The target is the UPF0102 protein SPICUR_07695, from Gammaproteobacteria.

Target sequence: MNETPRARGAAAEDHALHYLQREGLRLKTRNFRIRRGEIDLIMEDNGEIVFVEVRARQSSRFGDGIDSITVAKRRRLIAAARAWLQRQRDEPMTRFDVIAVEPNTHQVEWIRDAFHADD

Starting nanobody, numbered sequentially along the chain like the target: QVQLVESGGGLVQAGGSLRLSCAASGFTFRIINMAWYRQAPGKEREWVAAINVRGGKTRYADSVKGRFTISRDNAKNTVYLQMNSLKPEDTAVYYCNVIVNGASGVLRRYWGQGTQVTVSA

This is the structural model for those sequences.
């Protein structure tokens, strides 16, 4: 039975969320959107805000989960992150992480601090 | 092309220290993140420490906080992992990892071949 692309994306996102929660992170916001960008998961890790991009990984290539994060995608993530932070009262430490989920095995590759807003 | 070469591994008694090095070449100073990972026999590879190249901010896995220190030497194009108070559970192959902002703007991740660290009781 074939899942739609939206249903597969939602399943991967749910898996990533549960994985990160098991690792001790707390969920702040899901699917935060502005006109110019979107963030799949916004988590907290010991007071640090973690902006998480969830994506599929091809099982045949180790470490290739990050190589589709384009300049355009990073700009959209950064714009959304800045908008979310403007709603907060404090100025927390932040980072951008990538979670790559293998669609068949559900193996997770967690790439911490994959890039910085100023990069 | 981008090359990463780890060194400094070896056999050490519990409580001892080792300093790992990762010499990087082929980069154009678009390295964004440098990190150490480790993999013990029969286990999945786990993240150990990272340093943000631009800001110098460091992060550590809980299991190594206070014992390990990541640092960078721009003149030598090298990242280090100073490992103190080593425990048998630190035994693993240690891998250097970098994330690079490529010429096309696509992020790419590169790995070294690894260096063995063995901590005897």
């Amino acid at each position: 039975m074939n899942e739609t692309p939206r249903a597969r994306g939602a399943a991967a996102e749910d898996h990533a969320l549960h994985y990160l929660q098991r690792e001790g992170l707390r969920l702040k916001t899901r699917n935060f959107r502005i006109r110019r960008g979107e963030i799949d998961l916004i988590m907290e890790d010991n007071g640090e805000i973690v902006f998480v991009e969830v994506r599929a990984r091809q099982s045949s290539r180790f470490g290739d989960g990050i190589d589709s994060i384009t300049v355009a995608k990073r700009r959209r993530l950064i714009a959304a992150a800045r908008a979310w932070l403007q709603r907060q009262r404090d100025e927390p430490m932040t980072r951008f992480d990538v979670i790559a989920v293998e669609p068949n095995t559900h193996q997770v590759e967690w790439i911490r601090d994959a890039f910085h807003a100023d990069d | 092309q981008v090359q990463l070469v780890e060194s400094g591994g070896g056999l050490v008694q519990a409580g001892g220290s080792l300093r790992l090095s990762c010499a990087a070449s082929g980069f154009t100073f678009r390295i964004i993140n440098m990190a150490w990972y480790r993999q013990a026999p029969g286990k999945e590879r786990e993240w150990v420490a990272a340093i943000n190249v631009r800001g110098g901010k460091t992060r550590y896995a809980d299991s190594v906080k206070g014992r390990f220190t990541i640092s960078r030497d721009n003149a030598k194009n090298t990242v280090y992992l100073q490992m103190n108070s080593l425990k048998p559970e630190d035994t693993a192959v240690y891998y250097c990892n970098v994330i690079v902002n490529g010429a096309s703007g696509v992020l790419r991740r590169y790995w070294g071949q690894g260096t063995q660290v063995t901590v005897s009781a």

Every structure and outcome here is a computed prediction, and no binding has been measured.

## Candidate 1

The nanobody takes three changes: I to E at position 32, I to L at position 99 and L to F at position 107. Predicted affinity falls sharply, and no reliable pose emerges. In the starting design, I32 lies against the target's F115 and D119, I99 against I66 and A114, and L107 against I66, R74 and F115. A new acid near D119 and altered hydrophobic shapes are both plausible causes.

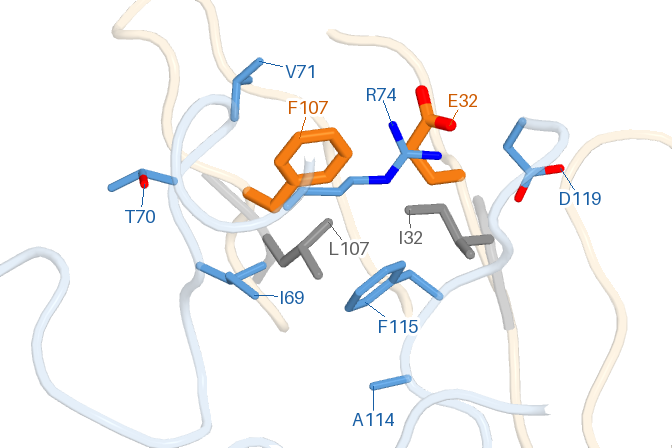
L107F and I32E near the target's R74, F115 and D119, with old side chains gray, new ones orange and target residues blue. Here and below, any dashes link polar atoms that lie close in one sampled model; the description keeps to bonds found in a majority of the models.

## Candidate 2

The changes are R to I at position 54 and G to R at position 105. The calculation strongly disfavors them and cannot place the nanobody reliably. Originally, R54 in CDR2 hydrogen-bonds to the backbone of the target's D118, which an isoleucine side chain cannot do. The backbone of G105 in CDR3 bonds to the target's R74, whose charge might repel an incoming arginine.

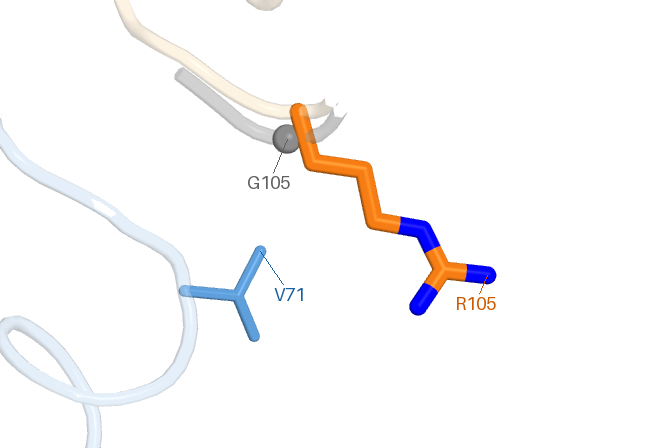
G105R beside the target's V71.

## Candidate 3

CDR3 changes from V to R at position 106 and from R to Q at position 109. Predicted affinity holds roughly level, so the starting sequence remains the working design. R106 adds a hydrogen bond to the backbone of the target's D67. Q109 keeps contact with the target's I66, loses I111, and hydrogen-bonds to E109 where arginine formed a salt bridge. The nanobody's K57 also loses its salt bridge to the target's E48. Gains and losses may cancel.

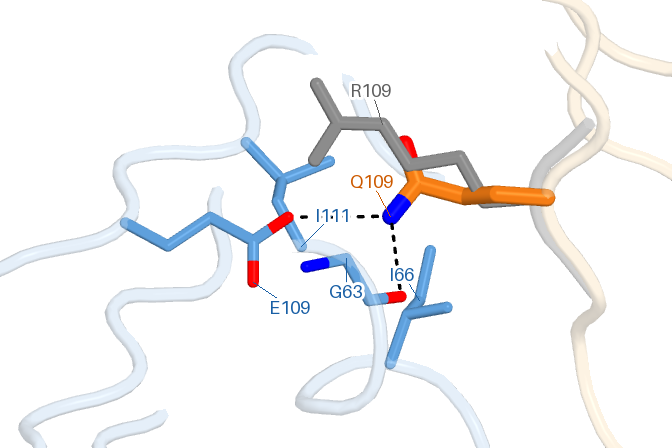
R109Q with the target's I66, E109 and I111.

## Candidate 4

This candidate has L to Y at position 107 and R to K at position 109. It is expected to be a much weaker binder, with no dependable pose. Lysine preserves the charge that faces the target's E109, but has less reach. Tyrosine may be too bulky for the space leucine fills among the target's I66, R74 and F115.

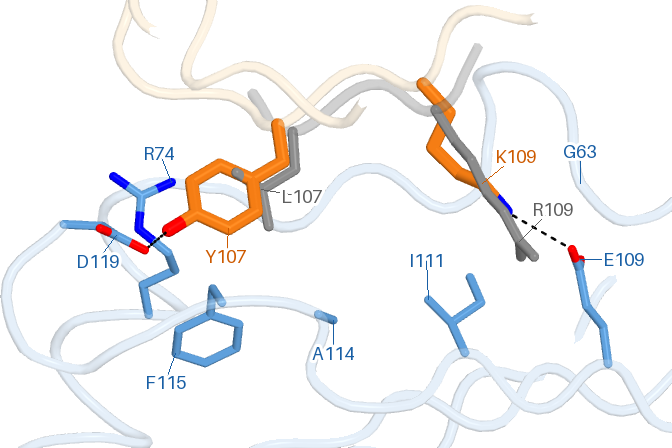
L107Y and R109K near the target's R74, E109 and F115.

## Candidate 5

The changes are N to R at position 33, V to S at position 106 and R to Q at position 109. Predicted affinity rises, and this becomes the working design. In CDR1, N33 bonded to the backbone of the target's D113. R33 bonds to that of R112 and lies against D113, whose acidic side chain should suit it. S106 only grazes the target, while Q109 hydrogen-bonds to the target's E109 and G63 backbone. Since Q109 also appeared in the neutral candidate 3, the difference may come from position 33 or 106.

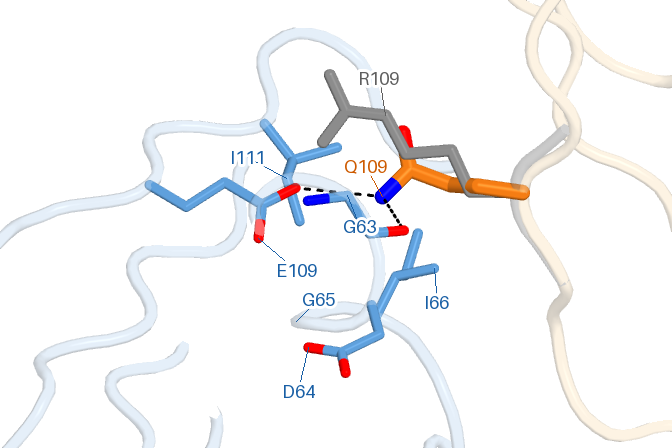
R109Q with the target's G63, I66 and E109.

## Candidate 6

Next come N to R at position 52 and G to P at position 105. The calculation favors the pair, and both are carried forward. N52 only brushed the target's H116, whereas R52 forms salt bridges with D113 and D119, bonds to the D113 backbone and rests against F115. A long, positive side chain seems well matched to this acidic loop. At position 105, the backbone hydrogen bond shifts from the target's R74 to V71 in the same helix, and neighboring S106 now bonds to the target's D67 backbone.

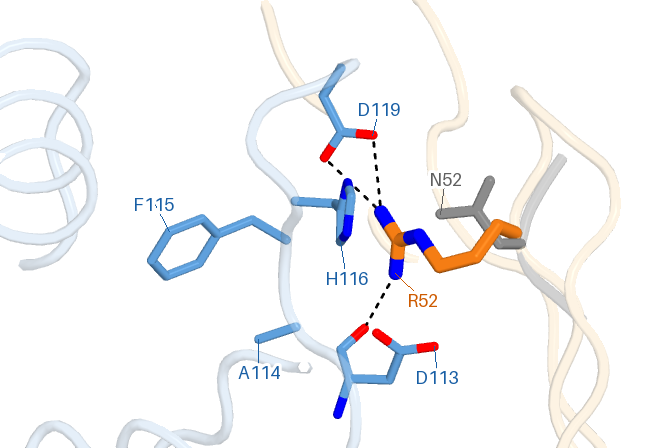
N52R among the target's D113, F115 and D119.

## Candidate 7

This candidate makes K to R at position 57 and N to E at position 101. It is expected to be a stronger binder and becomes the working design. R57 leans on the target's M93 just as lysine did. In CDR3, the hydrogen bond from N101 to the target's R74 becomes a salt bridge from E101. That charge pairing is the more visible explanation, although neither change is tried alone.

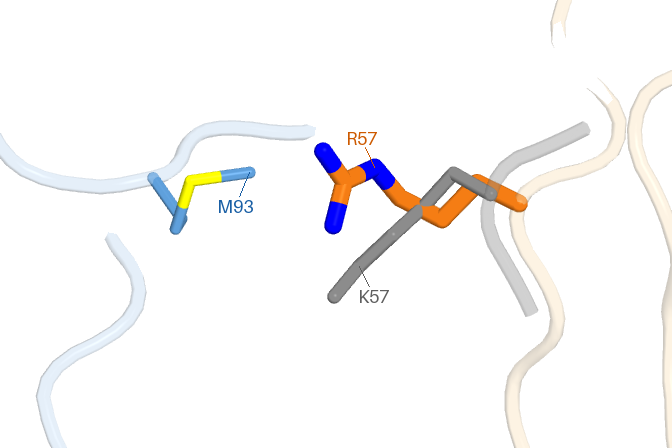
K57R beside the target's M93.

## Candidate 8

The changes are R to K at position 59 and S to T at position 106. Predicted affinity drops steeply. In CDR2, R59 forms salt bridges with the target's E48 and D113, despite lying close to the positive R95. Lysine retains only the E48 bridge, perhaps because its smaller charged group cannot span both acids. T106 loses serine's hydrogen bond to the target's D67 backbone, and R57 leaves M93.

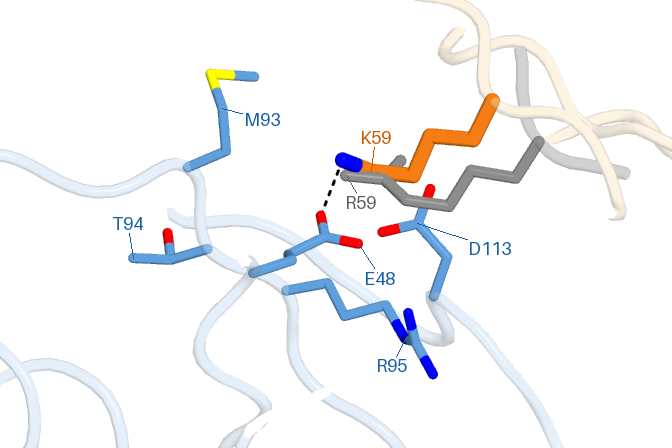
R59K with the target's E48, R95 and D113.

## Candidate 9

Here the changes are R to N at position 33, R to H at position 52 and G to S at position 55. They are heavily disfavored by the calculation. N33 returns to its original bond with the target's D113 backbone, and position 55 makes no lasting contact either way. H52 touches the target's H116 and hydrogen-bonds to D119, but arginine's salt bridges are gone. Removing positive charge from this acidic region probably accounts for much of the loss.

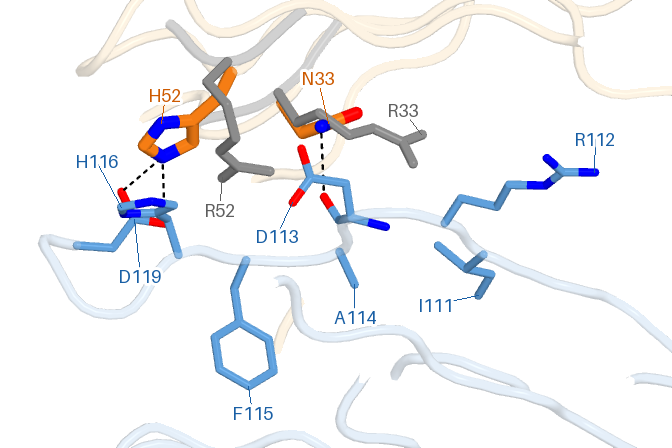
R52H and R33N near the target's D113, H116 and D119.

## Candidate 10

This candidate combines R to Y at position 52, R to V at position 57 and L to A at position 107. A far weaker binder is expected, and its placement is uncertain. Tyrosine cannot form salt bridges with the target's D113 and D119, valine may fall short of M93, and alanine would fill little of the space beside I66 and F115. Any of these could contribute.

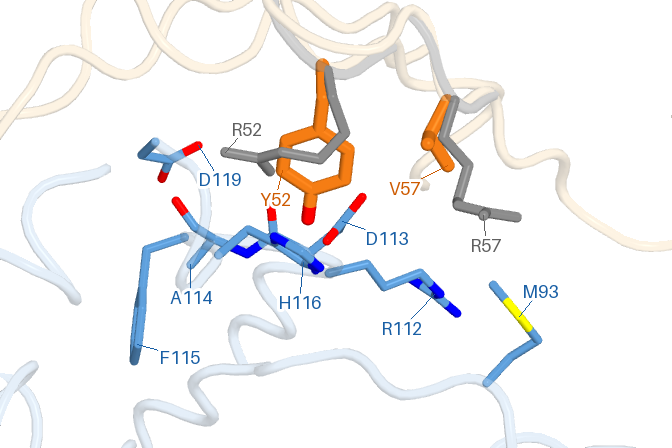
R52Y and R57V laid onto the working design's pose, near the target's M93, D113 and D119.

## Candidate 11

The changes are R to H at position 54, R to Q at position 57 and S to I at position 106. Predicted affinity falls. H54 touches the target's D118 without arginine's hydrogen bond, and Q57 makes only glancing contact with M93. I106 has no hydroxyl to offer the target's D67, and P105 loses its bond to V71. The decline may reflect these small losses adding up.

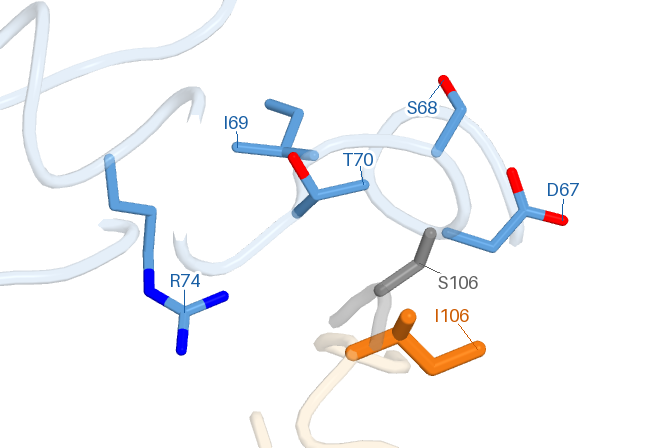
S106I near the target's D67, I69 and R74.

## Candidate 12

The nanobody changes from R to S at position 52 and from S to V at position 106. The calculation strongly disfavors the result. S52 contacts the target's H116 but gives up arginine's hold on D113, F115 and D119. V106 trades the bond to the target's D67 for contact with I69 and T70. As in candidate 9, the missing salt bridges at position 52 are a likely cause.

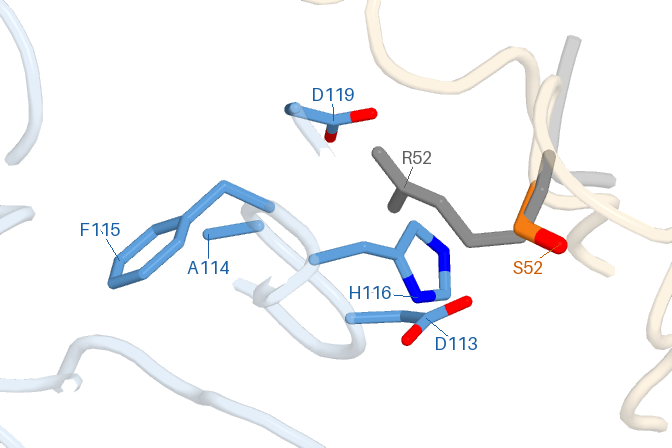
R52S near the target's D113, H116 and D119.

## Candidate 13

CDR3 takes P to G at position 105 and S to A at position 106. Predicted affinity is about the same, and the working design stays. G105 bonds through its backbone to the target's R74 instead of V71, while A106 loses the bond to D67. Proline and the serine hydroxyl thus appear dispensable together, which points to positions 52 and 59 as the larger factors in candidates 6, 8 and 12.

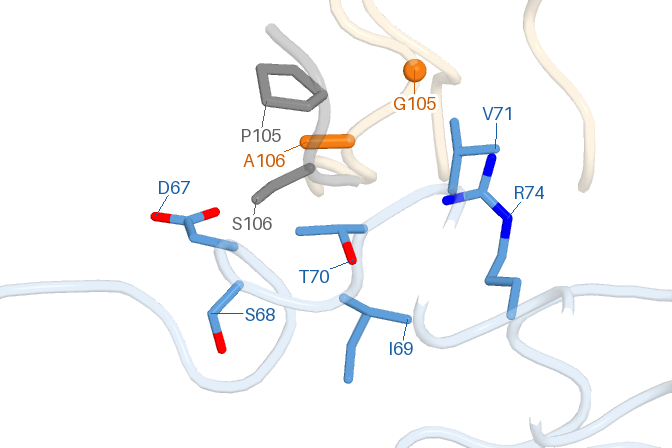
P105G and S106A near the target's D67, V71 and R74.

## Candidate 14

CDR2 takes R to Y at position 54 and R to Y at position 59. This is expected to be a much weaker binder. Y54 touches the target's D118 without bonding to its backbone. Y59 hydrogen-bonds to the target's E48 and lies against R95 and D113, but forms no salt bridge. New framework contacts with the target's F62 and Q107 apparently cannot make up for the lost charges.

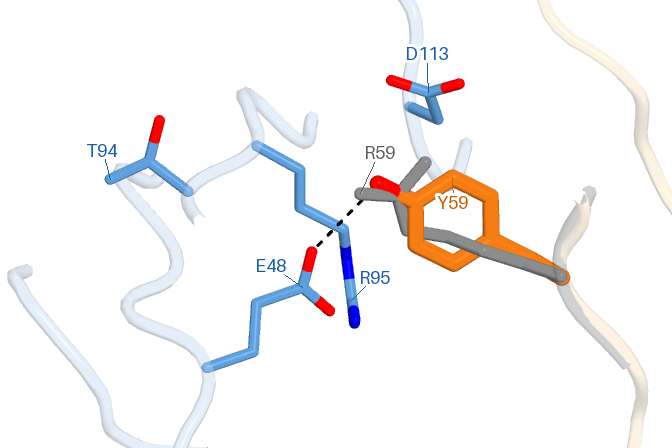
R59Y with the target's E48, R95 and D113.

## Candidate 15

The changes are L to V at position 107 and R to S at position 108. Predicted affinity falls a long way. Position 108 only skims the target with either residue. V107 keeps contact with the target's I66, but loses R74, F115 and the backbone hydrogen bond to I69. Valine is probably too short to anchor CDR3 here.

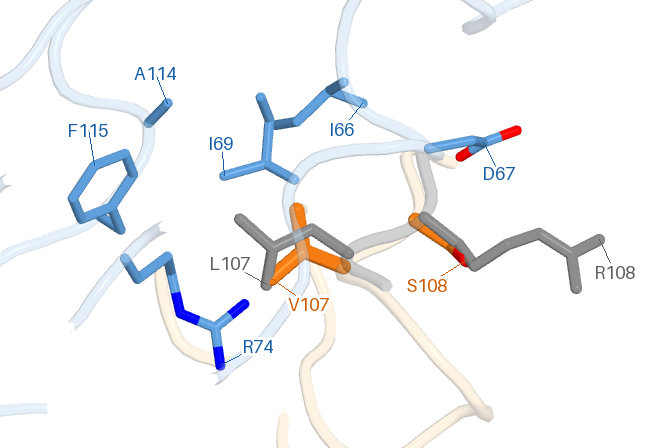
L107V and R108S near the target's I66, R74 and F115.

## Candidate 16

This candidate has P to L at position 105 and L to G at position 107. It is strongly disfavored by the calculation, which finds no trustworthy pose. Glycine removes the side chain that sat among the target's I66, R74 and F115, and may loosen the loop. L105 adds bulk near the target's helix, with an effect that cannot be separated.

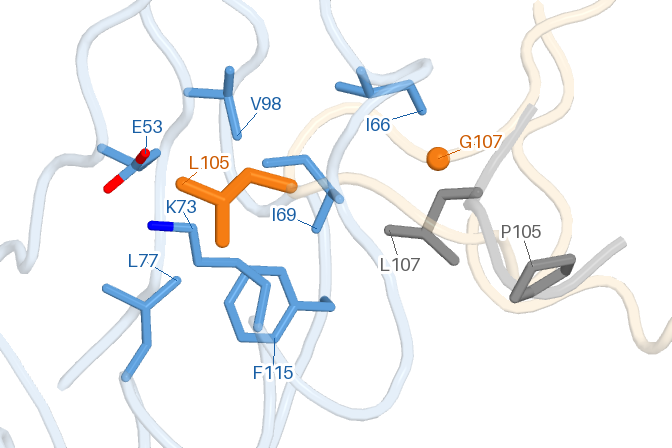
P105L and L107G laid onto the working design's pose, near the target's I66, I69 and F115.

## Candidate 17

The changes are R to Y at position 59 and Q to L at position 109. A much weaker binder is predicted, without a well-defined pose. Tyrosine again removes the charge facing the target's E48 and D113. Leucine might suit the target's I66, but its side chain cannot hydrogen-bond to E109 as glutamine does.

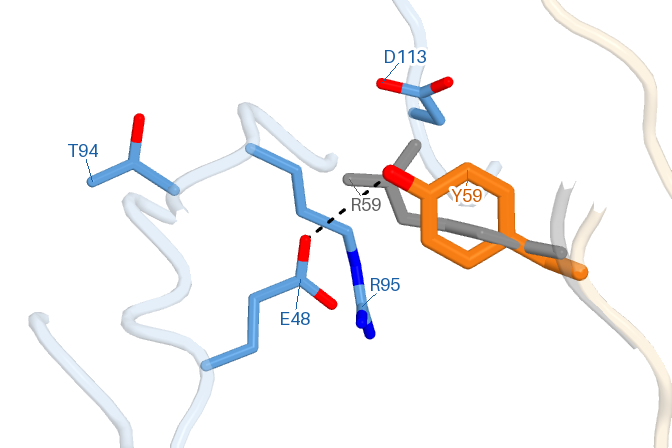
R59Y near the target's E48, R95 and D113.

## Candidate 18

This candidate makes R to L at position 33, R to L at position 59 and R to Q at position 108. Predicted affinity declines. L33 loses the bond to the target's R112 backbone, L59 touches D113 without any salt bridge, and Q108 stays peripheral. The contacts do not explain why this loss is milder than with lysine or tyrosine at position 59.

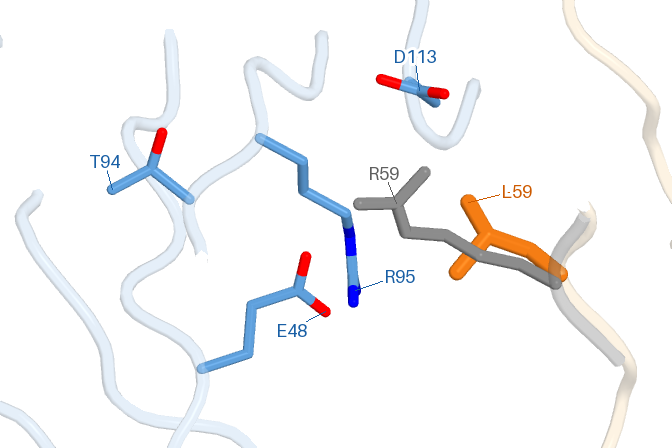
R59L near the target's E48, R95 and D113.

## Candidate 19

CDR3 takes P to H at position 105, L to M at position 107 and Q to T at position 109. The calculation strongly disfavors the combination. H105 bonds through its backbone to the target's R74 rather than V71. M107 retains the target's I69, R74 and F115 but loses I66, while T109 scarcely reaches I66 and no longer bonds to E109. The nanobody's I99 also leaves the target's I66, so weakened packing there may outweigh new framework hydrogen bonds.

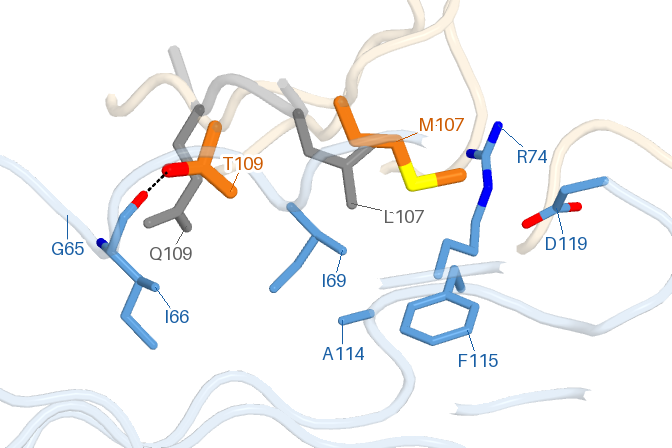
L107M and Q109T near the target's I66, R74 and F115.

## What the predictions favor

The best design overall is candidate 7, which carries R33, R52, R57, E101, P105, S106 and Q109. It has a confidently modelled interface and is expected to bind far more strongly than the starting nanobody.

Final sequence: QVQLVESGGGLVQAGGSLRLSCAASGFTFRIIRMAWYRQAPGKEREWVAAIRVRGGRTRYADSVKGRFTISRDNAKNTVYLQMNSLKPEDTAVYYCNVIVEGASPSLRQYWGQGTQVTVSA

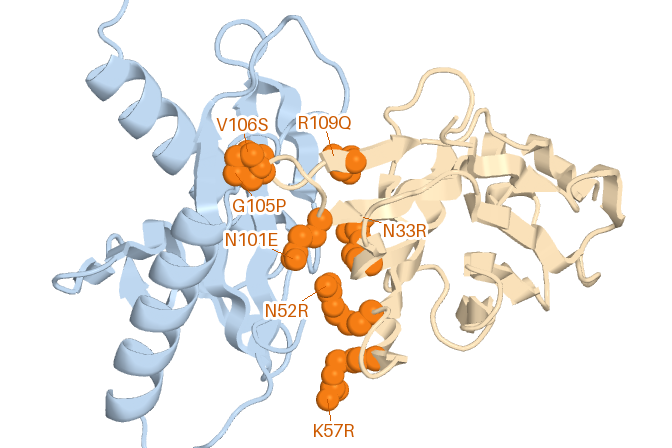
The final complex, with the target pale blue, the nanobody pale orange and side chains that differ from the start as orange spheres.

Because changes always come in groups, the preferences at each position are inferences. Facing the target's acidic E48, D113, D118 and D119, the predictions favor long, positive side chains: arginine at nanobody positions 52 and 59 for salt bridges, and at 33 and 54 for hydrogen bonds to the backbone. Every candidate that replaces one of these arginines fares worse, even with lysine at 59. Arginine at 57 covers the target's M93.

Around the target's I66 and F115, the predictions favor aliphatic side chains of closely matched shape: isoleucine at nanobody positions 32 and 99, and especially leucine at 107. Smaller, aromatic and methionine replacements at 107 all belong to strongly disfavored candidates.

Glutamate at nanobody position 101 suits the target's R74, and glutamine or arginine at 109 can reach the target's E109. Position 106 is more forgiving, and 105 accepts glycine or proline, although bulkier residues there appear only in disfavored candidates. Above all, the predictions favor keeping the positive charges of CDR2 and leaving L107 undisturbed.